The target is an S-protein homolog from *Eucalyptus grandis*, and its sequence here may be one domain of the protein: MVDEPVVSVVSALPKGSQAMQIRCKRDGSTAAVIDQALSAGQGCSWAATEKALYRCEAVWARKFAAWEAFQPSRDAGQARVLWRVTEEGFFLRVNGTGWVRKAVWETE

The starting binder is a nanobody, numbered sequentially along the chain shown: EVQLVESGGGLVQAGGSLRLFCAASGFTLSRNRIAWLRQAPGKRREWVALILVLNLTAYADSVKDRFTISRDNAKNTVSLQMNSLKPEDTAIYFCARDRRRRLDLWGQGTQVTVSS

Structures and outcomes alike are computed, not measured: the effect of each mutation is inferred from how favorably a structure prediction model rates the resulting interface.

The first trial pairs R33F, in the binder's CDR1, with L56I, in CDR2, and the design ranks lower. R33 lies against the target's F64 and forms a salt bridge with its E106. F33 keeps F64 and reaches A66, but an aromatic ring can't replace the charge pairing. I56 trades the target's Q21 for I22 and otherwise holds the same surface as L56. With two mutations together, the blame can't be divided. Neither is kept.

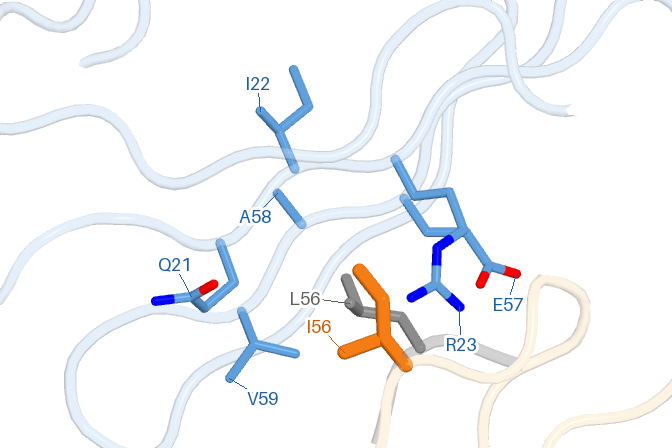
L56I in close-up, with the old side chain gray, the new one orange and the target's Q21, I22, R23, E57, A58 and V59 blue. Here and below, any dashes link polar atoms that lie close in one sampled model; the text counts only contacts that most of the models share.

Trial 2 combines R33P with the same L56I. This pair is predicted to be strongly damaging, and the working design stays as it was. Neither P33 nor I56 is placed reliably by the model, so there are no new contacts to interpret. Proline does remove the arginine's charge and restrict the backbone, but this trial can't say which mutation matters more.

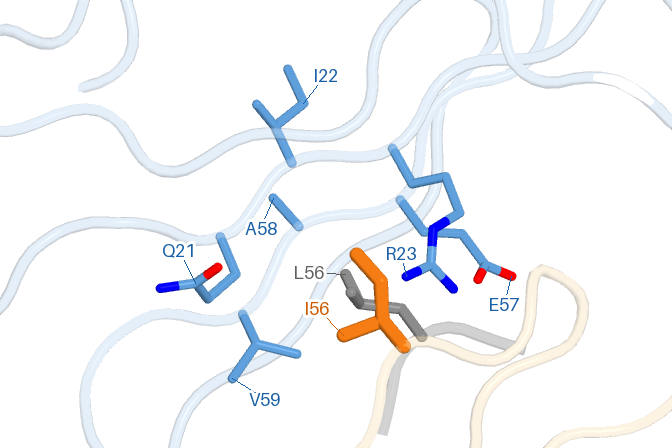
L56I in close-up beside the target's Q21, I22, R23, E57, A58 and V59.

Trial 3 tests R33P alone, and it ranks level with the working design. P33 has no lasting contact with the target, so the arginine's salt bridge to E106 seems dispensable here. The comparison also sheds light on trial 2: since P33 alone is tolerated, the large drop there probably comes from I56, or from I56 and P33 in combination. The arginine stays in the working design.

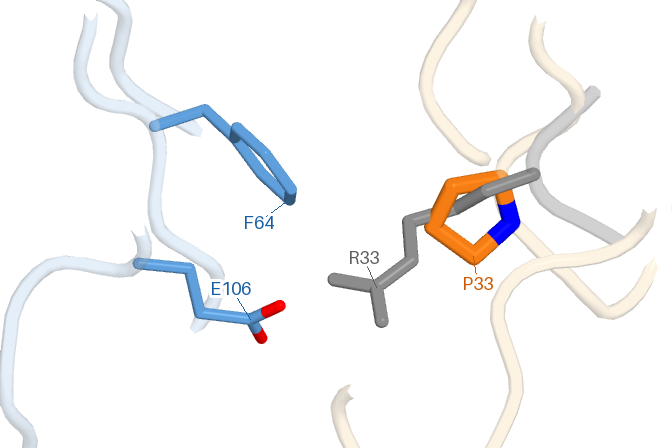
R33P in close-up beside the target's F64 and E106.

In trial 4 the same position takes a small polar residue, R33S, and the design ranks lower. S33, like P33, makes no lasting contact with the target, so losing the arginine's contacts can't by itself explain the result. One difference appears elsewhere: L56 no longer touches the target's R23. Whether that causes the drop is unclear. R33 remains.

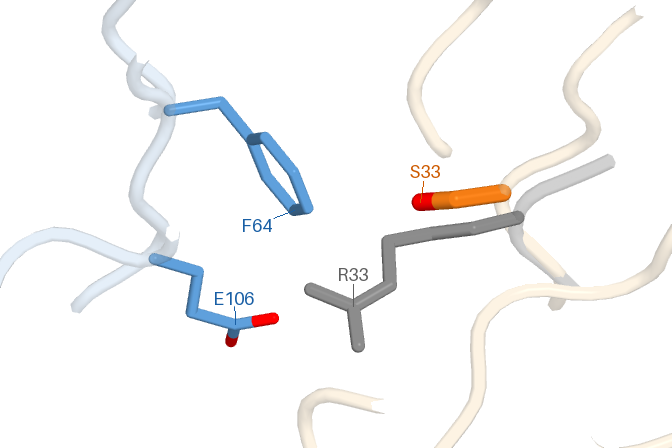
R33S in close-up beside the target's F64 and E106.

Trial 5 moves to CDR3 with D98R, and the mutant ranks higher. D98 only grazes the target's F64. R98 forms a salt bridge with E106, and its side chain hydrogen-bonds to the backbone of T107. The likely reason is charge: an acid facing the target's acidic E106 and E108 gives way to a base. R101 loses its contact with E106 in the process. R98 is carried forward.

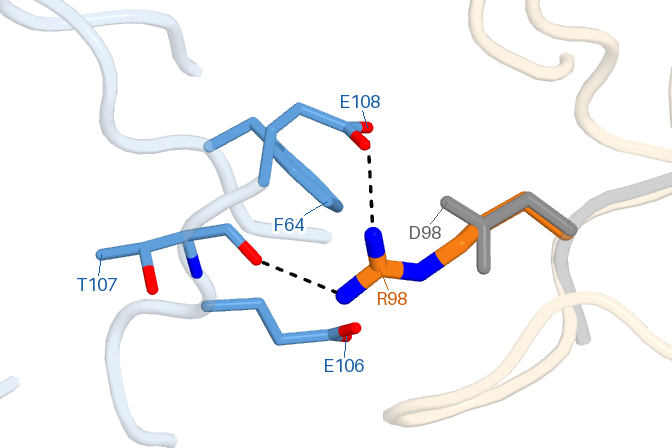
D98R in close-up beside the target's F64, E106, T107 and E108.

Trial 6 makes R31A in CDR1, and it is predicted to be tolerated, with no real change in rank. Neither the arginine nor the alanine has a lasting contact with the target, which fits the flat result. The working design keeps R31.

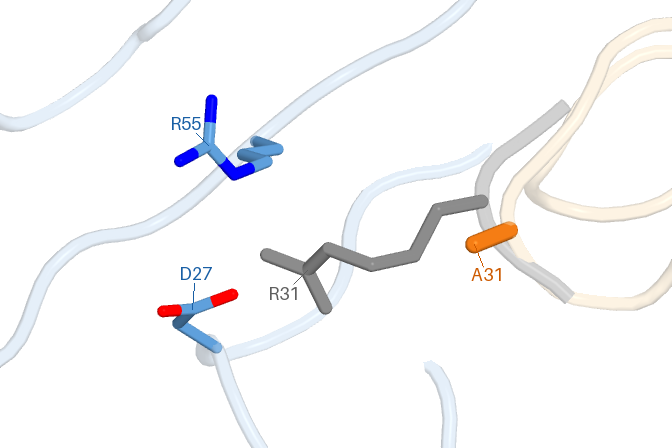
R31A in close-up beside the target's D27 and R55.

Trial 7 puts a different side chain at the same place, R31H, and again the rank hardly moves. Histidine is larger than alanine and can hydrogen-bond, yet it finds no steady partner on the target either. R31 stays.

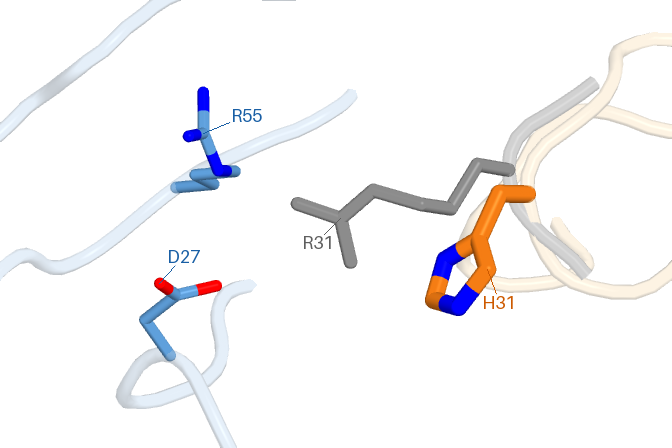
R31H in close-up beside the target's D27 and R55.

Trial 8 makes V53H in CDR2 together with R98K in CDR3, and the double mutant ranks far lower. H53 preserves the hydrogen bond from the binder's backbone to the target's E57. K98 keeps its side-chain hydrogen bond to the backbone of T107 and touches F64, but loses the salt bridge with E106, even though lysine is also positive. R31 picks up a salt bridge with the target's D27, which evidently doesn't compensate. The two mutations aren't separated, and both are dropped.

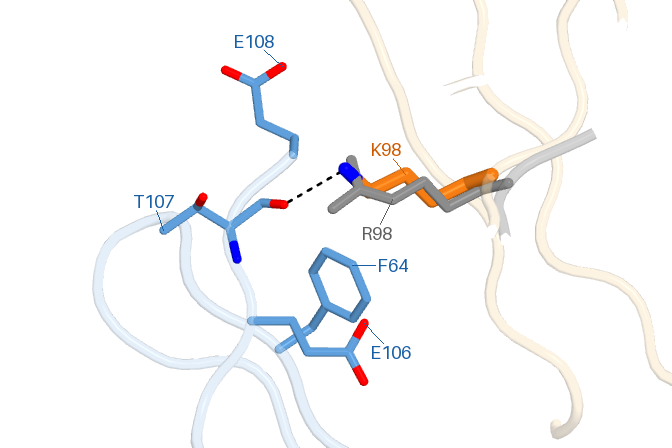
R98K in close-up beside the target's F64, E106, T107 and E108.

Trial 9 makes a subtle swap in CDR2, L52I, which is predicted to be highly damaging. The surprise is that I52 touches the same target residues as L52, E57 and F64. The two side chains are equal in size but branch differently, so fit may be the issue. R98 also shifts, giving up its salt bridge with E106 for contact with F64. L52 is retained.

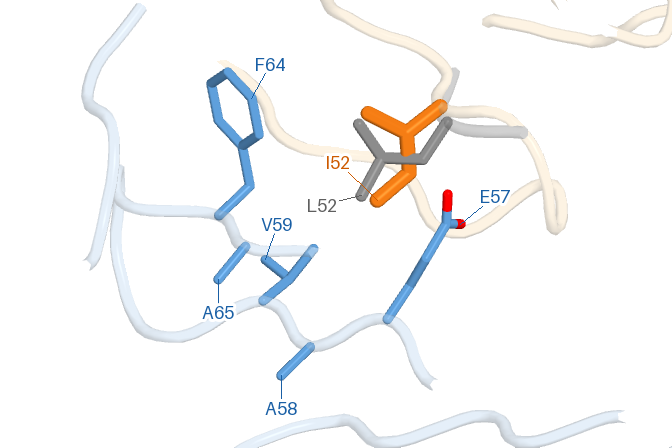
L52I in close-up beside the target's E57, A58, V59, F64 and A65.

Trial 10 repeats R33P, now with R98 present, and the two designs rank about equal. P33 again lacks a steady contact and gives up the salt bridge with E106. Meanwhile R98 comes to rest on F64 and R101 on E106, so neighboring arginines may cover for the loss. R33 is kept.

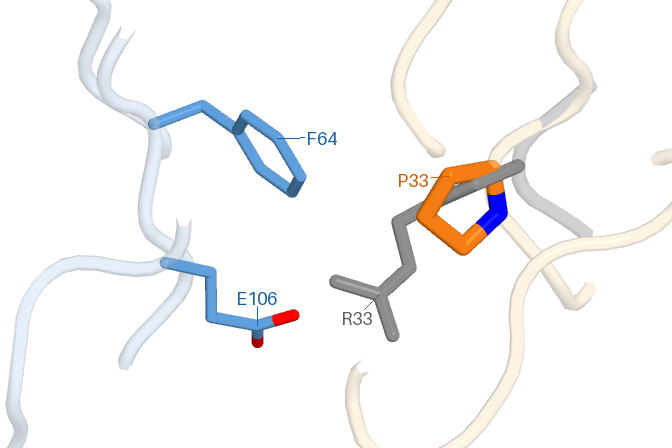
R33P in close-up, with R98 in the working design, beside the target's F64 and E106.

Trial 11 turns to the middle of CDR2 with L54D, and the design ranks far lower. L54 lies across the target's R23, K25, C56 and E57, while its backbone hydrogen-bonds to R23 and E57. The model can't place D54 with any confidence. A short, charged side chain is probably a poor substitute for a greasy one on this surface. L54 stays.

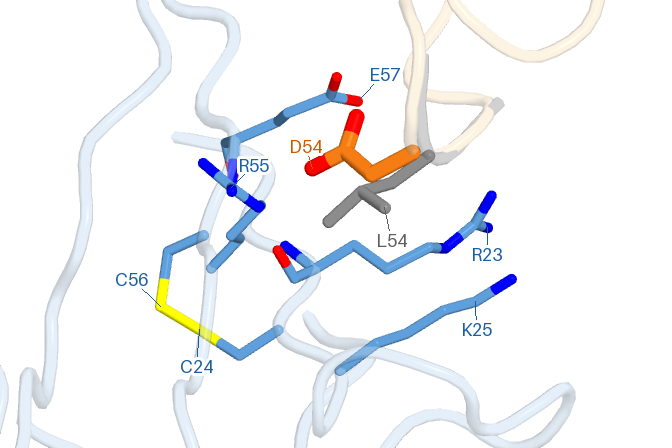
L54D in close-up, laid onto the earlier design's pose, beside the target's R23, C24, K25, R55, C56 and E57.

Trial 12 tries L54F, and this one is predicted to be advantageous. F54 keeps every contact L54 had, including both backbone hydrogen bonds, and adds the target's R55. A larger, aromatic side chain plausibly covers more of this patch. R98 also gains contact with F64. The working design now carries F54 alongside R98.

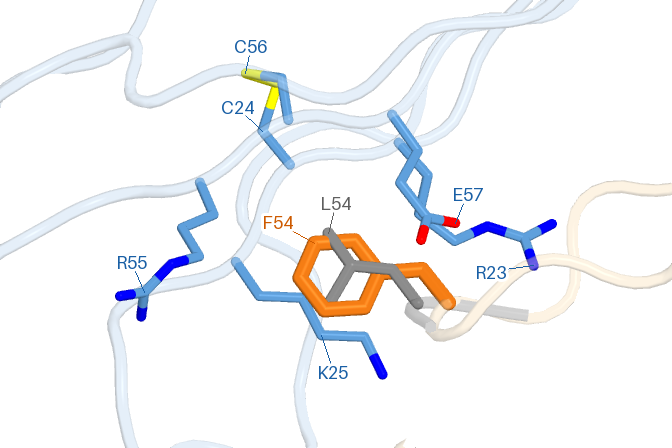
L54F in close-up beside the target's R23, C24, K25, R55, C56 and E57.

Trial 13 enlarges the aromatic further with F54W, and the rank falls a long way. W54 retains the backbone hydrogen bonds and the contacts with R23, K25, R55 and E57, losing only C56. That small change hardly accounts for so large a drop; the extra bulk of tryptophan may simply fit poorly. F54 remains.

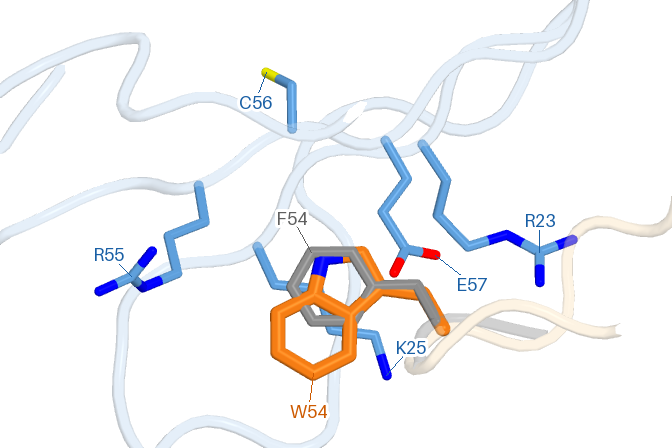
F54W in close-up beside the target's R23, K25, R55, C56 and E57.

Trial 14 combines F54L with L56P in CDR2, a pair predicted to be severely damaging. L54 restores the earlier residue and its contacts, without R55. P56 touches only E57, whereas L56 spans Q21, I22, R23, E57, A58 and V59. Trial 12 showed a plain difference between leucine and phenylalanine at 54, so the size of this fall suggests that P56 contributes much of it, though it isn't tested alone. Both mutations are discarded.

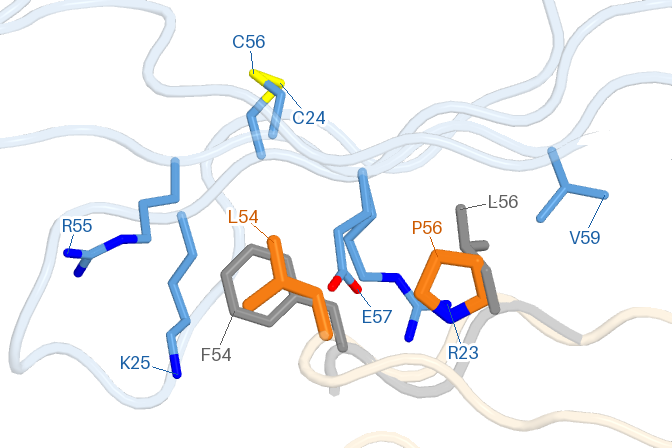
F54L and L56P in close-up beside the target's R23, C24, K25, R55, C56, E57 and V59.

Trial 15 strips a CDR3 side chain with R101G, and the rank is essentially unchanged. R101 makes only slight contact with the target's E106, and G101 does much the same, so there is little to lose. R33 also settles against F64. R101 stays in place.

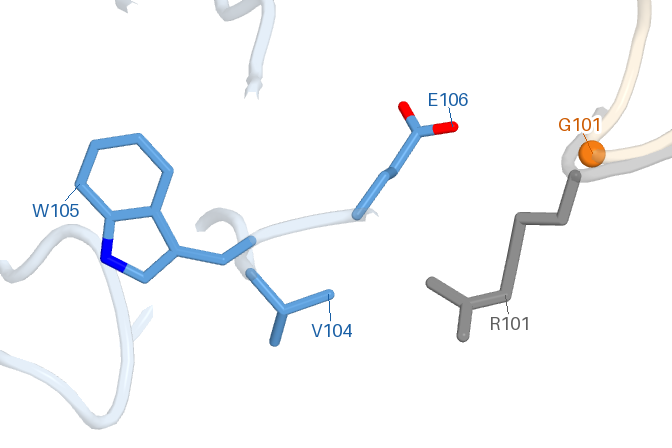
R101G in close-up beside the target's V104, W105 and E106.

Trial 16 removes two arginines at once, R33P and R101G, and this double mutant is tolerated too. P33 gives up the salt bridge with E106, and G101 still only brushes that residue. The remaining contacts appear sufficient without either side chain. The working design doesn't change.

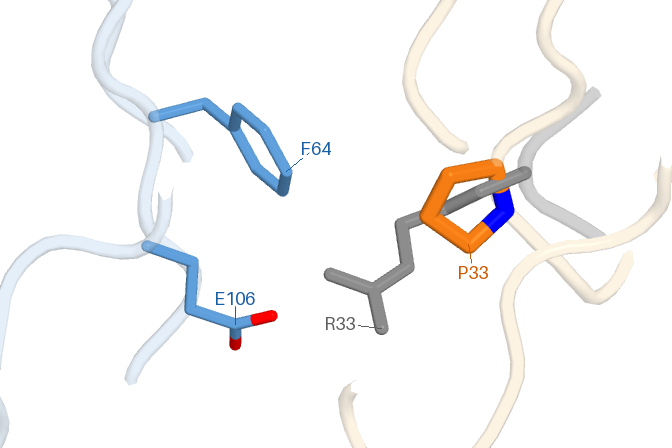
R33P in close-up, from the pair with R101G, beside the target's F64 and E106.

Trial 17 joins A58V, at the edge of CDR2, to L103K in CDR3, and the design ranks higher. A58 makes slight contact with the target's V59 and A61; the larger V58 rests on V59, R62 and F64. Neither L103 nor K103 has a steady target contact. R33 gains F64, while R98 loses both F64 and its salt bridge with E106. The added greasy surface at 58 is a reasonable explanation, but K103 can't be ruled out as a contributor. Both mutations are carried forward.

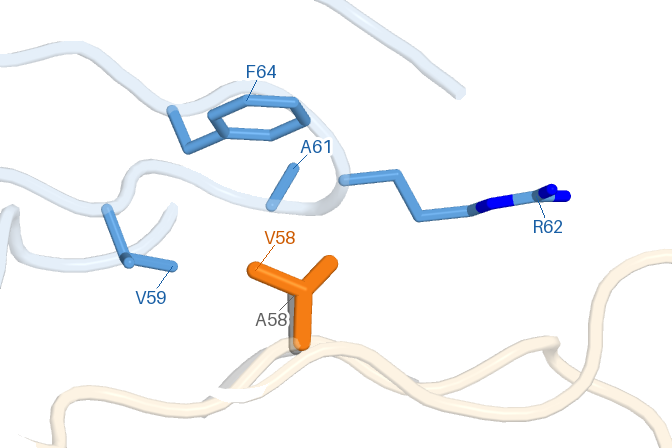
A58V in close-up beside the target's V59, A61, R62 and F64.

Trial 18 makes F54Q and L56I, and the design ranks far lower. Q54 keeps the backbone hydrogen bonds to R23 and E57, and its side chain adds one to the backbone of R55, but it no longer lies on R23, R55 or C56. I56 loses Q21 and A58. A polar side chain seems a weak replacement for the aromatic ring, although the pair leaves each share unknown. Neither mutation is adopted.

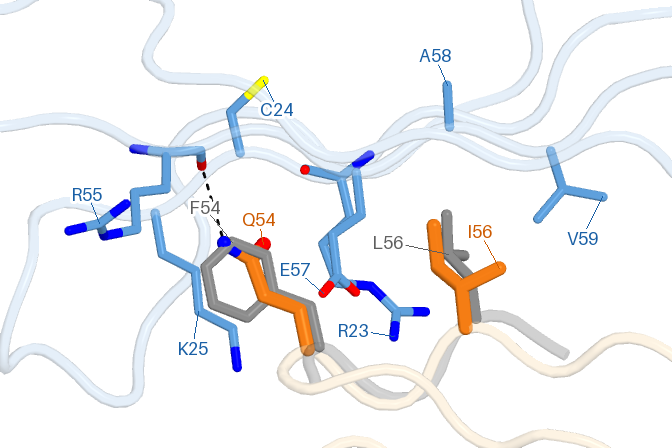
F54Q and L56I in close-up beside the target's R23, C24, K25, R55, E57, A58 and V59.

Trial 19 pairs L50F with L52Q, both in CDR2, and the result is predicted to be very damaging. F50 keeps F64 but loses E108. Q52 still touches E57 and F64, and its side chain hydrogen-bonds to the backbone of A58. Around them, R33 and V58 both lose F64, so the greasy cluster there appears disturbed. The contributions can't be separated, and L50 and L52 stay.

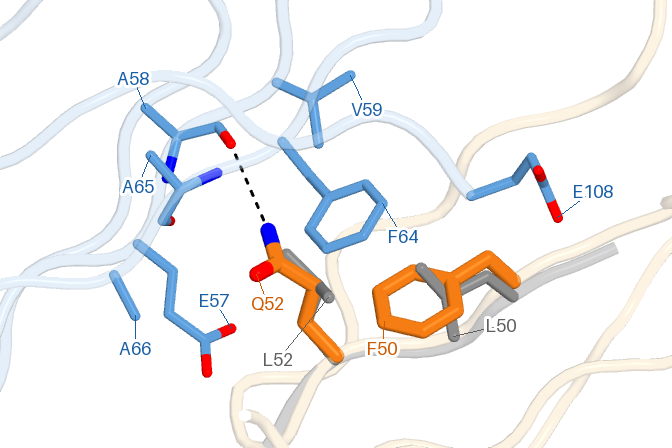
L50F and L52Q in close-up beside the target's E57, A58, V59, F64, A65, A66 and E108.

The best design is therefore the one from trial 17, carrying D98R, L54F, A58V and L103K, and it ranks far higher than the start: EVQLVESGGGLVQAGGSLRLFCAASGFTLSRNRIAWLRQAPGKRREWVALILVFNLTVYADSVKDRFTISRDNAKNTVSLQMNSLKPEDTAIYFCARRRRRRKDLWGQGTQVTVSS

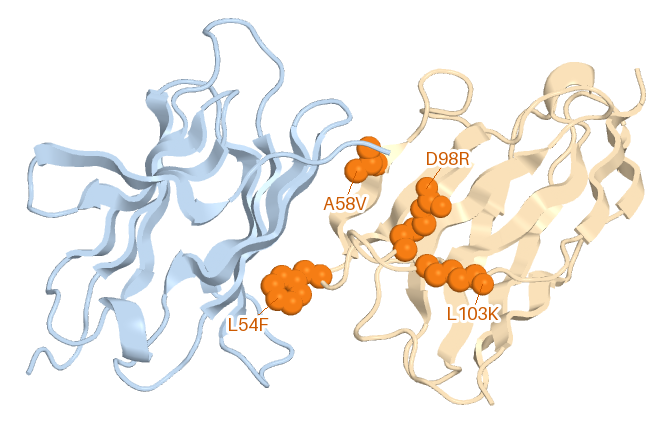
The whole final complex, with the target pale blue, the binder pale orange and the side chains that differ from the start shown as orange spheres.

For this target, the predictions favor a greasy CDR2 backed by positive charge in CDR3. Position 54 carries much of the interface and favors phenylalanine: leucine is serviceable, tryptophan and aspartate are poor, and glutamine does badly in its one paired test. Position 56 favors leucine, which spreads over the strands around R23 and V59. Isoleucine ranks lower in all three of its pairings, and proline falls far in its single one.

Leucine also looks best at 52, where even isoleucine is costly. At 50 it is worth keeping, though phenylalanine was tried only alongside L52Q. Valine at 58 is promising, with the caveat that it arrived with K103.

At 98, arginine suits the acidic E106 and E108, and an acid is best avoided. Lysine remains uncertain, since it was tested only with V53H. Position 33 is more forgiving: proline is tolerated alone, but serine ranks lower for reasons the contacts don't reveal. Positions 31 and 101 matter little in the changes tried, which leaves them free for other needs.